# Fitting a nanobody to a head decoration protein

The site on this head decoration protein from Rhodospirillales poses a problem of mixed chemistry. Leucines, alanines and aromatic rings sit among charged and polar groups on its strands and loops, so a binder must cover greasy surface without stranding a charge or a hydrogen-bonding group. Every structure and outcome here comes from a prediction, not an experiment.

The target sequence is: MLDVQTYDPNELFTGSFPRHTQPMTIAAGQTLAALSVLGRETDTGALKLSDAGAADGSETPVAILLAATDTTGGAAQAPVYLAGCFNPELLVFGPGHDAATVKAAFLGTPMFLRAPL

The starting nanobody is: QVQLQESGGGLVQPGGSLRLSCAASGTSSLILVMGWYRQAPGKERELVASITDDGTTSYAESVEGRFTISRDNVKNTLYLQMNSLKPEDTAMYYCRDEVRDSWGQGTQVTVSS

Predicted complex (target, then binder):
């Protein structure tokens, strides 16, 4: 049984860089866990789980989803992080992504990944 | 585990005001998205307002302009300021940690002439 004292959710933010959240459109047909790493479809601007093998623009991670979101009934707005410094151990990665690939994709953006000390 | 405790409900006349509080305990972590919900007798529970950790808010149309959600991240406390209350606002009000799917016990708000 996992004890609350062996896991501290406070460790999501591992740096002091200011966070920015914004409601954004989540593409239809998604079943997303909290803290999913999202990419953006070039054609529509909608976000979905970032799959490194995609070819629609969403292969490049750009955002982190705050709360679990189900768009199987159609596209919907949900808040996402567009800026901040995050613990990669808590993120949910799509196919072909991990902390290293997402950190590389975030270079030059206000999104940072930093493991807890 | 997060434990949530609402307070501040009561009986108030139409046009009056109340301020609800929701204290979070059992975690030192910042709660990423919190919401106030309400449930009137015989109705489904509905979202009233939500707020993210950086202060982005959203409101149900029926309460926009009258209710204000806020939070104190130092105290880990969520607030709902309810002004210009109407009988239609009568409900049990609940706070929720949207990420952990944790609910408080609720506080009753009754608006009657």
């Amino acid at each position: 049984m996992l004890d609350v004292q062996t896991y501290d959710p406070n460790e999501l933010f591992t740096g002091s860089f200011p966070r920015h959240t914004q409601p954004m459109t989540i593409a239809a047909g998604q079943t997303l866990a909290a803290l999913s790493v999202l990419g953006r479809e070039t054609d529509t601007g909608a976000l979905k789980l970032s799959d490194a093998g995609a070819a629609d623009g969403s292969e490049t991670p750009v955002a982190i989803l705050l709360a679990a979101t189900d768009t199987t009934g159609g596209a919907a707005q949900a808040p996402v992080y567009l800026a901040g410094c995050f613990n990669p151990e808590l993120l949910v990665f799509g196919p072909g992504h991990d902390a290293a690939t997402v950190k590389a994709a975030f270079l030059g953006t206000p999104m940072f990944l930093r493991a807890p000390l | 585990q997060v434990q949530l405790q609402e307070s501040g409900g009561g009986l108030v006349q139409p046009g009056g005001s109340l301020r609800l509080s929701c204290a979070a305990s059992g975690t030192s972590s910042l709660i990423l998205v919190m919401g106030w919900y309400r449930q009137a007798p015989g109705k489904e529970r509905e979202l009233v307002a939500s707020i993210t950790d950086d202060g982005t808010t959203s409101y149900a149309e029926s309460v926009e302009g009258r209710f204000t959600i806020s939070r104190d991240n130092v105290k880990n406390t969520l607030y709902l300021q309810m002004n210009s209350l109407k009988p239609e606002d009568t409900a049990m009000y609940y706070c929720r940690d949207e990420v952990r799917d944790s609910w408080g016990q609720g506080t009753q708000v009754t608006v009657s002439s």

Residues are numbered sequentially along each chain, without an antibody numbering scheme. Mutations are always in the binder, and each design is compared with the baseline, the best design up to that point. The first baseline is the starting nanobody, which has no reliably predicted binding mode.

## The CDR1 and CDR2 loops

With S29D in CDR1, predicted affinity is lower than the baseline's. The mutation replaces a small hydroxyl with a negative charge, but neither version docks convincingly, so no contact can be blamed.

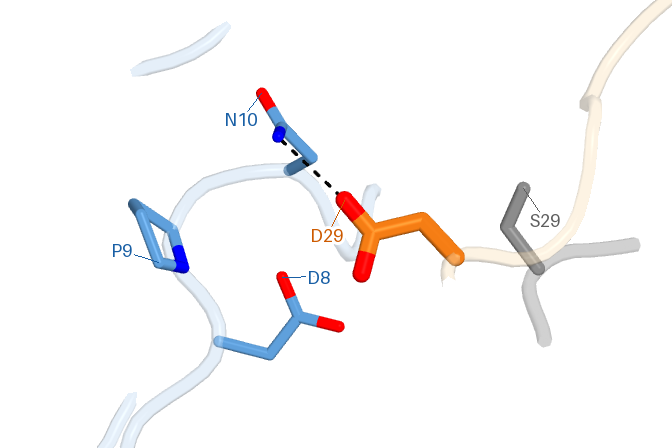
S29D near target D8, P9 and N10, with the old side chain gray, the new one orange and target residues blue. Here and below, any dashes link polar atoms that lie close in one sampled model; the discussion ignores those that don't recur across predictions.

The S29Q design is also predicted to bind less tightly. Glutamine is longer and neutral, so charge alone seems unlikely to explain both losses, and the placement remains uncertain.

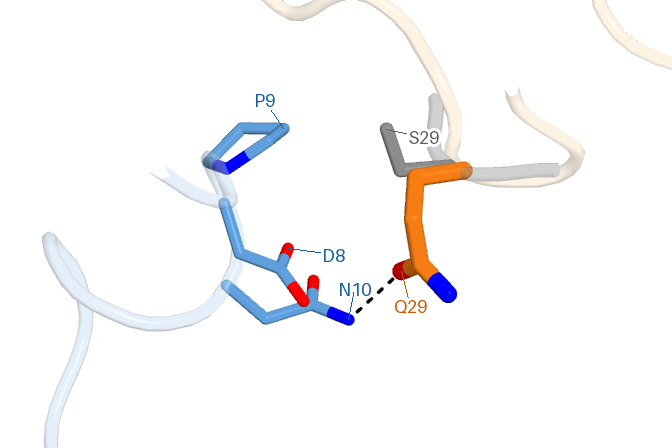
S29Q near target D8, P9 and N10, with the old binder overlaid on the new pose.

According to the prediction, D53S in CDR2 makes the binder worse at holding the target. A carboxylate is removed, but without a trustworthy complex we cannot yet say what it does.

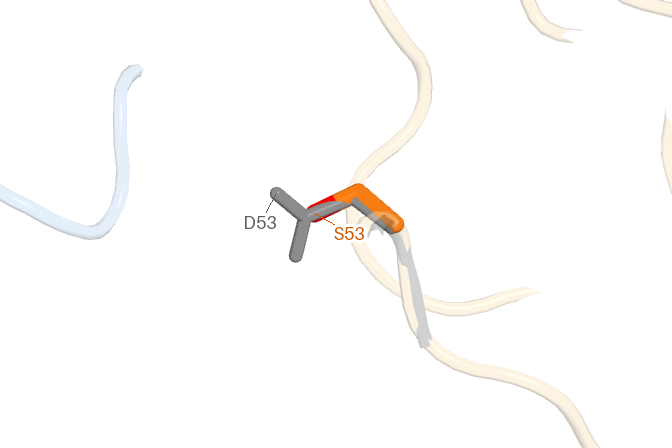
D53S, with the old binder overlaid on the new pose and no target residue close enough to draw.

Introduce S28G+T52S and computed binding declines. Both mutations trim a side chain, one in each loop. Their effects cannot be separated, and the binder still has no settled position.

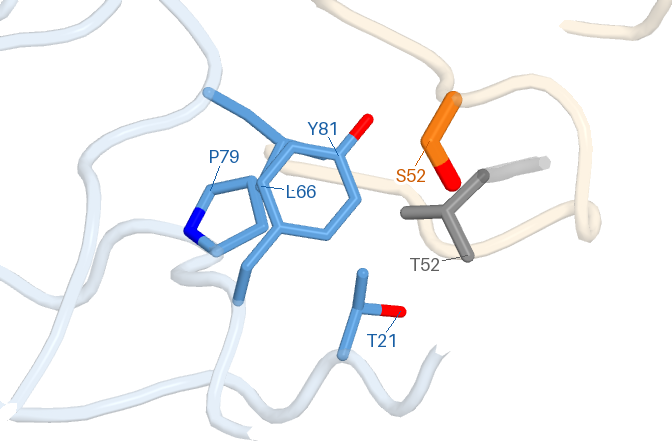
T52S near target T21, L66, P79 and Y81.

Next is V33Y in CDR1, which greatly enhances predicted binding. A well-defined complex now appears, with the tyrosine lying against target L66, A67 and P79. These offer a nonpolar surface that a broad ring can plausibly cover and a short valine cannot. This design becomes the baseline.

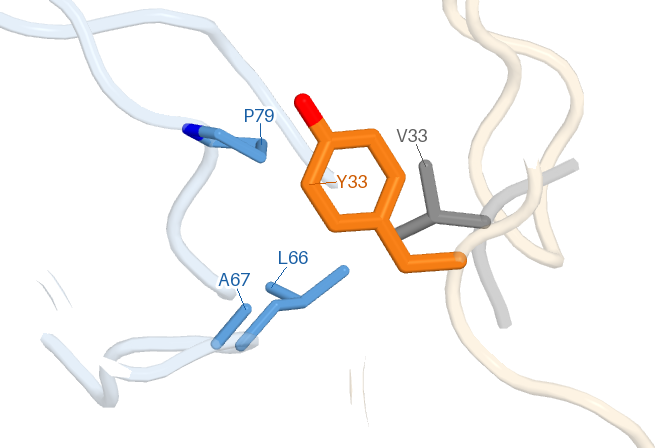
V33Y beside target L66, A67 and P79.

## Around target L12, F13 and T21

Were the binder to take on L30I, predicted binding would hardly change. The CDR1 leucine only grazes target F13 and R19, while isoleucine rests against F13. Either greasy isomer seems adequate beside that ring, and the baseline keeps leucine.

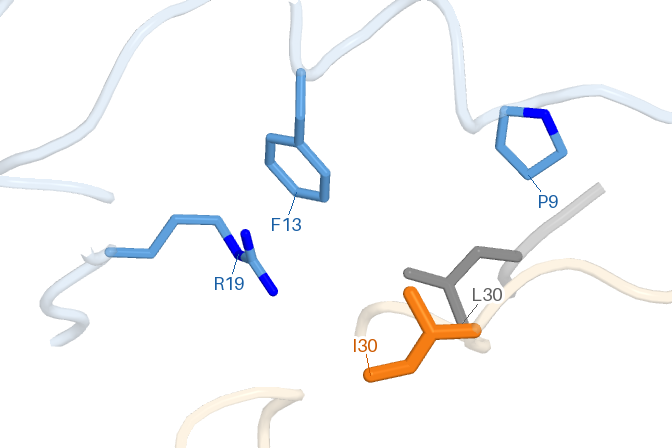
L30I near target P9, F13 and R19.

For L32Y+T56V, computed affinity is higher than the baseline's. In CDR1, Y32 keeps the leucine's packing against target L12 and F13 and adds hydrogen bonds to E11 and the L12 backbone. Tyrosine suits such a mixed surface, being both a ring and a hydrogen-bonding group.

In CDR2, V56 gives up the threonine's hydrogen bonds to target T21 and only brushes T21 and P23. Elsewhere, binder D53 gains contact with target F13, and binder V99 with target L35. The tyrosine is a tempting explanation, but neither mutation is tested alone. Both enter the baseline.

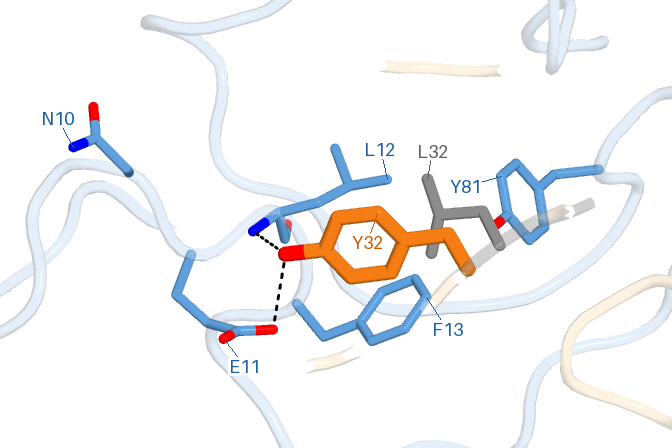
L32Y beside target E11, L12, F13 and Y81.

## The surface at target L66 and A67

The T52Q+E98W design is predicted to bind far less tightly, and its docking becomes uncertain. In the baseline, CDR2's T52 hydrogen-bonds to target T21 and nestles against T21, L66 and P79, while CDR3's E98 just reaches target A67. Both replacements are bigger, so crowding is plausible, but either could be responsible.

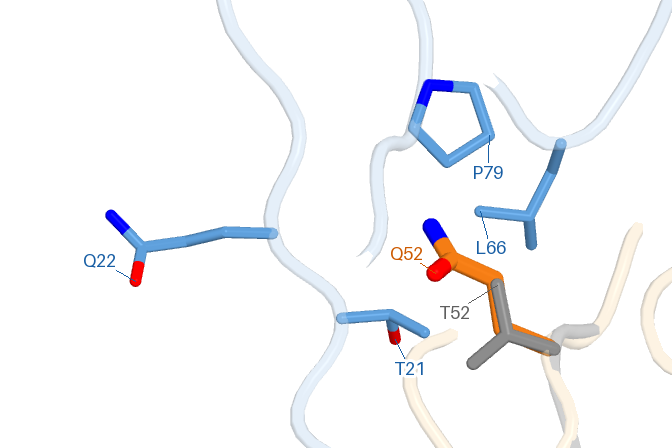
T52Q near target T21, Q22, L66 and P79, with the variant overlaid on the earlier pose.

Y33L makes the binder much worse at holding the target, by the prediction. Leucine still meets target L66 and P79 but loses the tyrosine's contact with A67. Since valine also fares poorly here, hydrophobicity alone seems insufficient, and the ring's reach and flat shape probably matter.

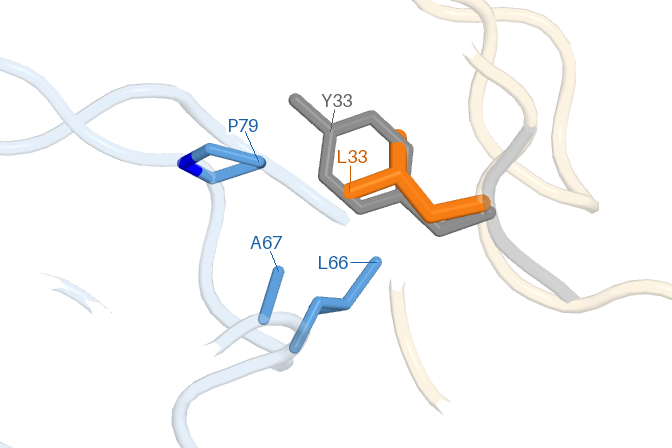
Y33L beside target L66, A67 and P79.

Introduce E98L alone and computed binding falls steeply, leaving no dependable pose. The glutamate's glancing contact with target A67 does not explain so large a loss. It may support CDR3's shape or favor a polar environment, either of which tryptophan could also upset.

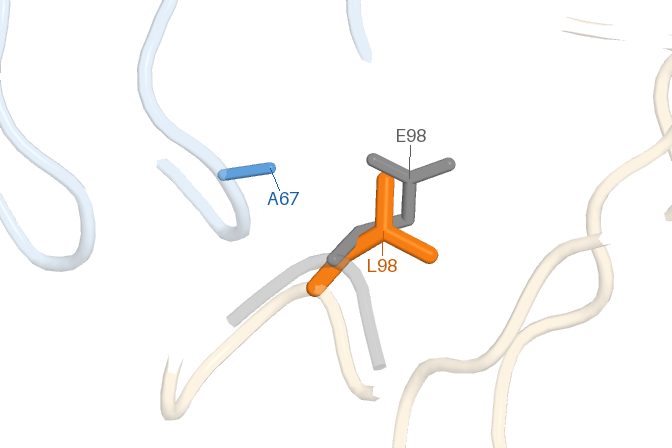
E98L near target A67.

## CDR1 and the target's E11 loop

Next comes Y32K, which sharply diminishes predicted binding. Lysine might look like a partner for target E11, yet the complex no longer forms convincingly. Tyrosine both hydrogen-bonds to this loop and covers target L12 and F13, and leucine at least covers them. A flexible, charged side chain probably suits that greasy pair poorly.

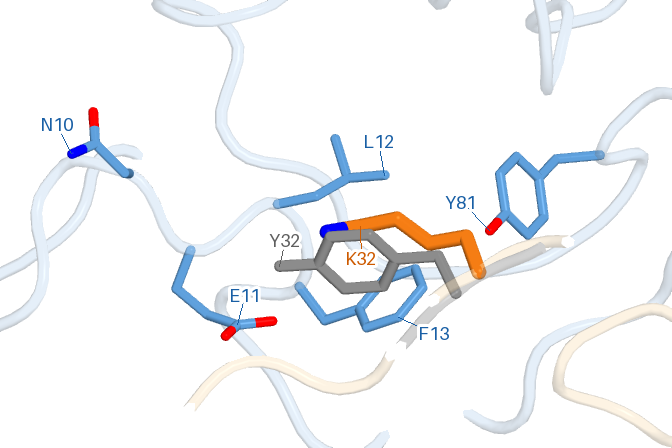
Y32K near target E11, L12, F13 and Y81.

Were the binder to take on I31L, the expected result would be improved binding. Neither side chain makes lasting contact with the target, but neighboring binder Y32 now also packs against target E11. Moving the branch point away from the backbone may let CDR1 present that ring better. L31 joins the baseline.

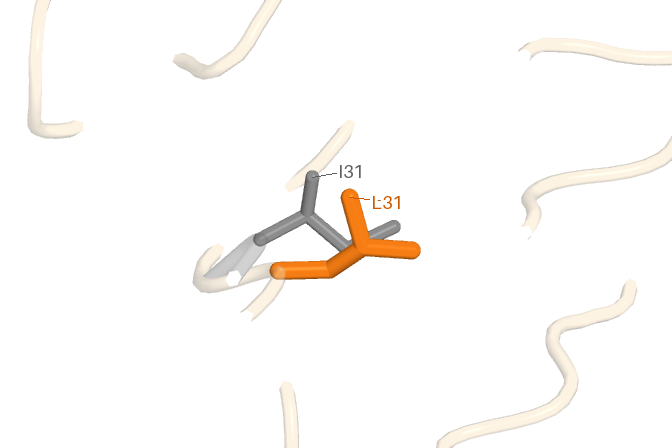
I31L, with no target residue close enough to draw.

## The target's T21 strand and D8 loop

With V56D, predicted affinity is lower than the baseline's. Valine skims target T21, and aspartate skims T21 and P23 without gaining a hydrogen bond. Unlike neutral threonine or valine, it may pay for bringing an unpaired charge to the edge of the interface.

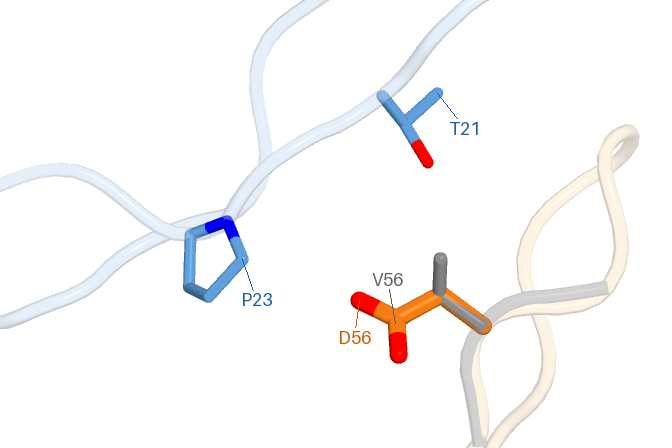
V56D near target T21 and P23.

The T27S+D54R design is predicted to bind far less tightly and has no reliable placement. CDR1's T27 makes only a passing contact with target D8. CDR2's D54, however, lies against target R19, H20 and T21, hydrogen-bonding to both the side chain and backbone of T21. Arginine cannot accept those bonds and would bring positive charge near R19. That makes D54R the likelier cause, though the pair leaves it unproven.

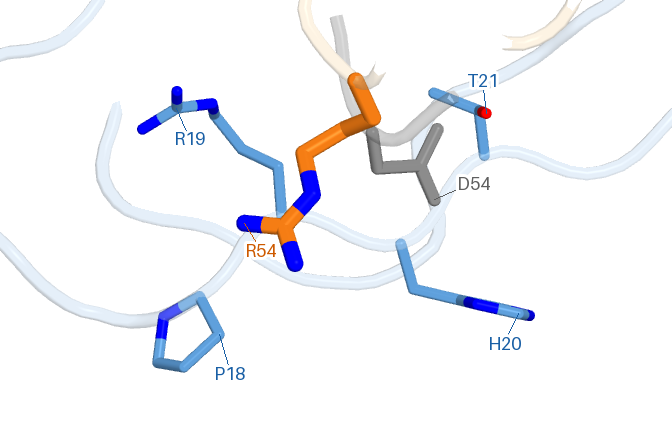
D54R near target P18, R19, H20 and T21.

According to the prediction, T52V leaves the binder far worse at holding the target, again with uncertain docking. Threonine packs against target T21 and L66 and hydrogen-bonds to T21. Valine has nearly the same shape but a methyl in place of the hydroxyl, which points to the hydroxyl as important. Serine and glutamine appear only in double mutants, so they cannot show whether another polar group would serve.

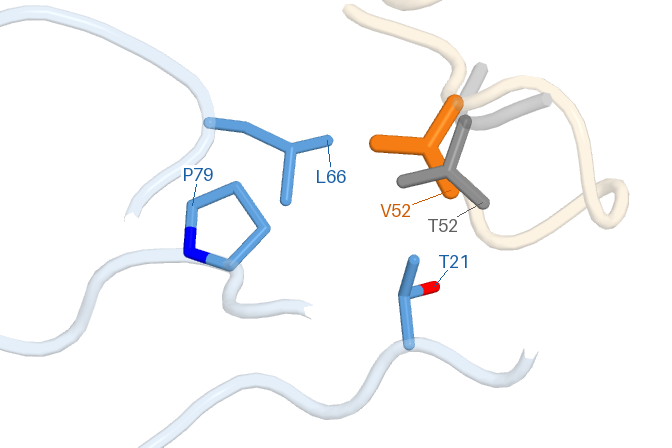
T52V near target T21, L66 and P79.

Introduce S28K and computed binding stays about the same. The CDR1 serine hydrogen-bonds to target D8 and E11, whereas lysine finds no steady partner despite its complementary charge. Those bonds seem to contribute little overall, perhaps because water competes for them. The baseline keeps serine.

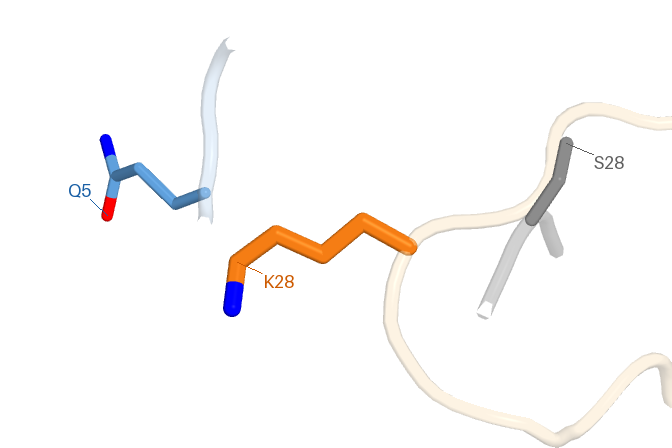
S28K near target Q5, with the old binder overlaid on the new pose.

## The whole interface

The best design carries I31L+L32Y+V33Y+T56V. It has a confidently modelled interface and is predicted to bind far better than the starting nanobody.

Its sequence is: QVQLQESGGGLVQPGGSLRLSCAASGTSSLLYYMGWYRQAPGKERELVASITDDGVTSYAESVEGRFTISRDNVKNTLYLQMNSLKPEDTAMYYCRDEVRDSWGQGTQVTVSS

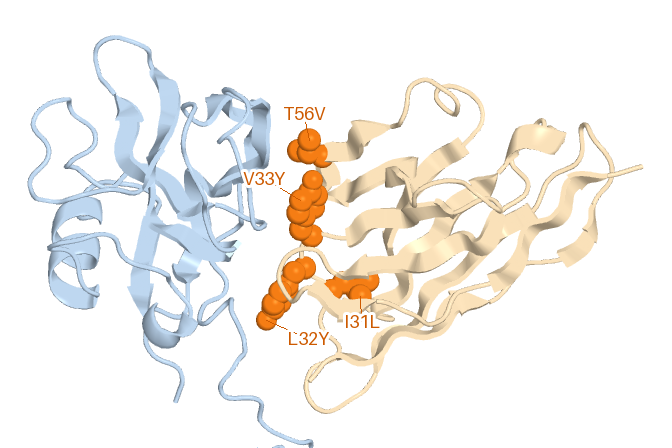
The final complex, with the target pale blue, the binder pale orange and side chains that differ from the start as orange spheres.

The predictions favor two tyrosines in CDR1: Y33 across target L66, A67 and P79, and Y32 covering L12 and F13 while hydrogen-bonding to the E11 loop. Leucine at binder position 31 appears to help indirectly.

In CDR2, they favor keeping short polar side chains. Binder T52 and D54 hydrogen-bond to target T21, while binder D53 forms a salt bridge with R19, hydrogen-bonds to Y81 and packs against F13 and Y81. In CDR3, V99 rests on target L35, and E98 is worth keeping despite its minimal contact.

There is modelled latitude at binder position 30, for leucine or isoleucine, and at 28, for serine or lysine. The predictions argue against smaller aliphatic residues at 33, lysine at 32, losing the hydroxyl at 52, aspartate at 56, a greasy residue at 98 and, less certainly, reversing the charge at 54.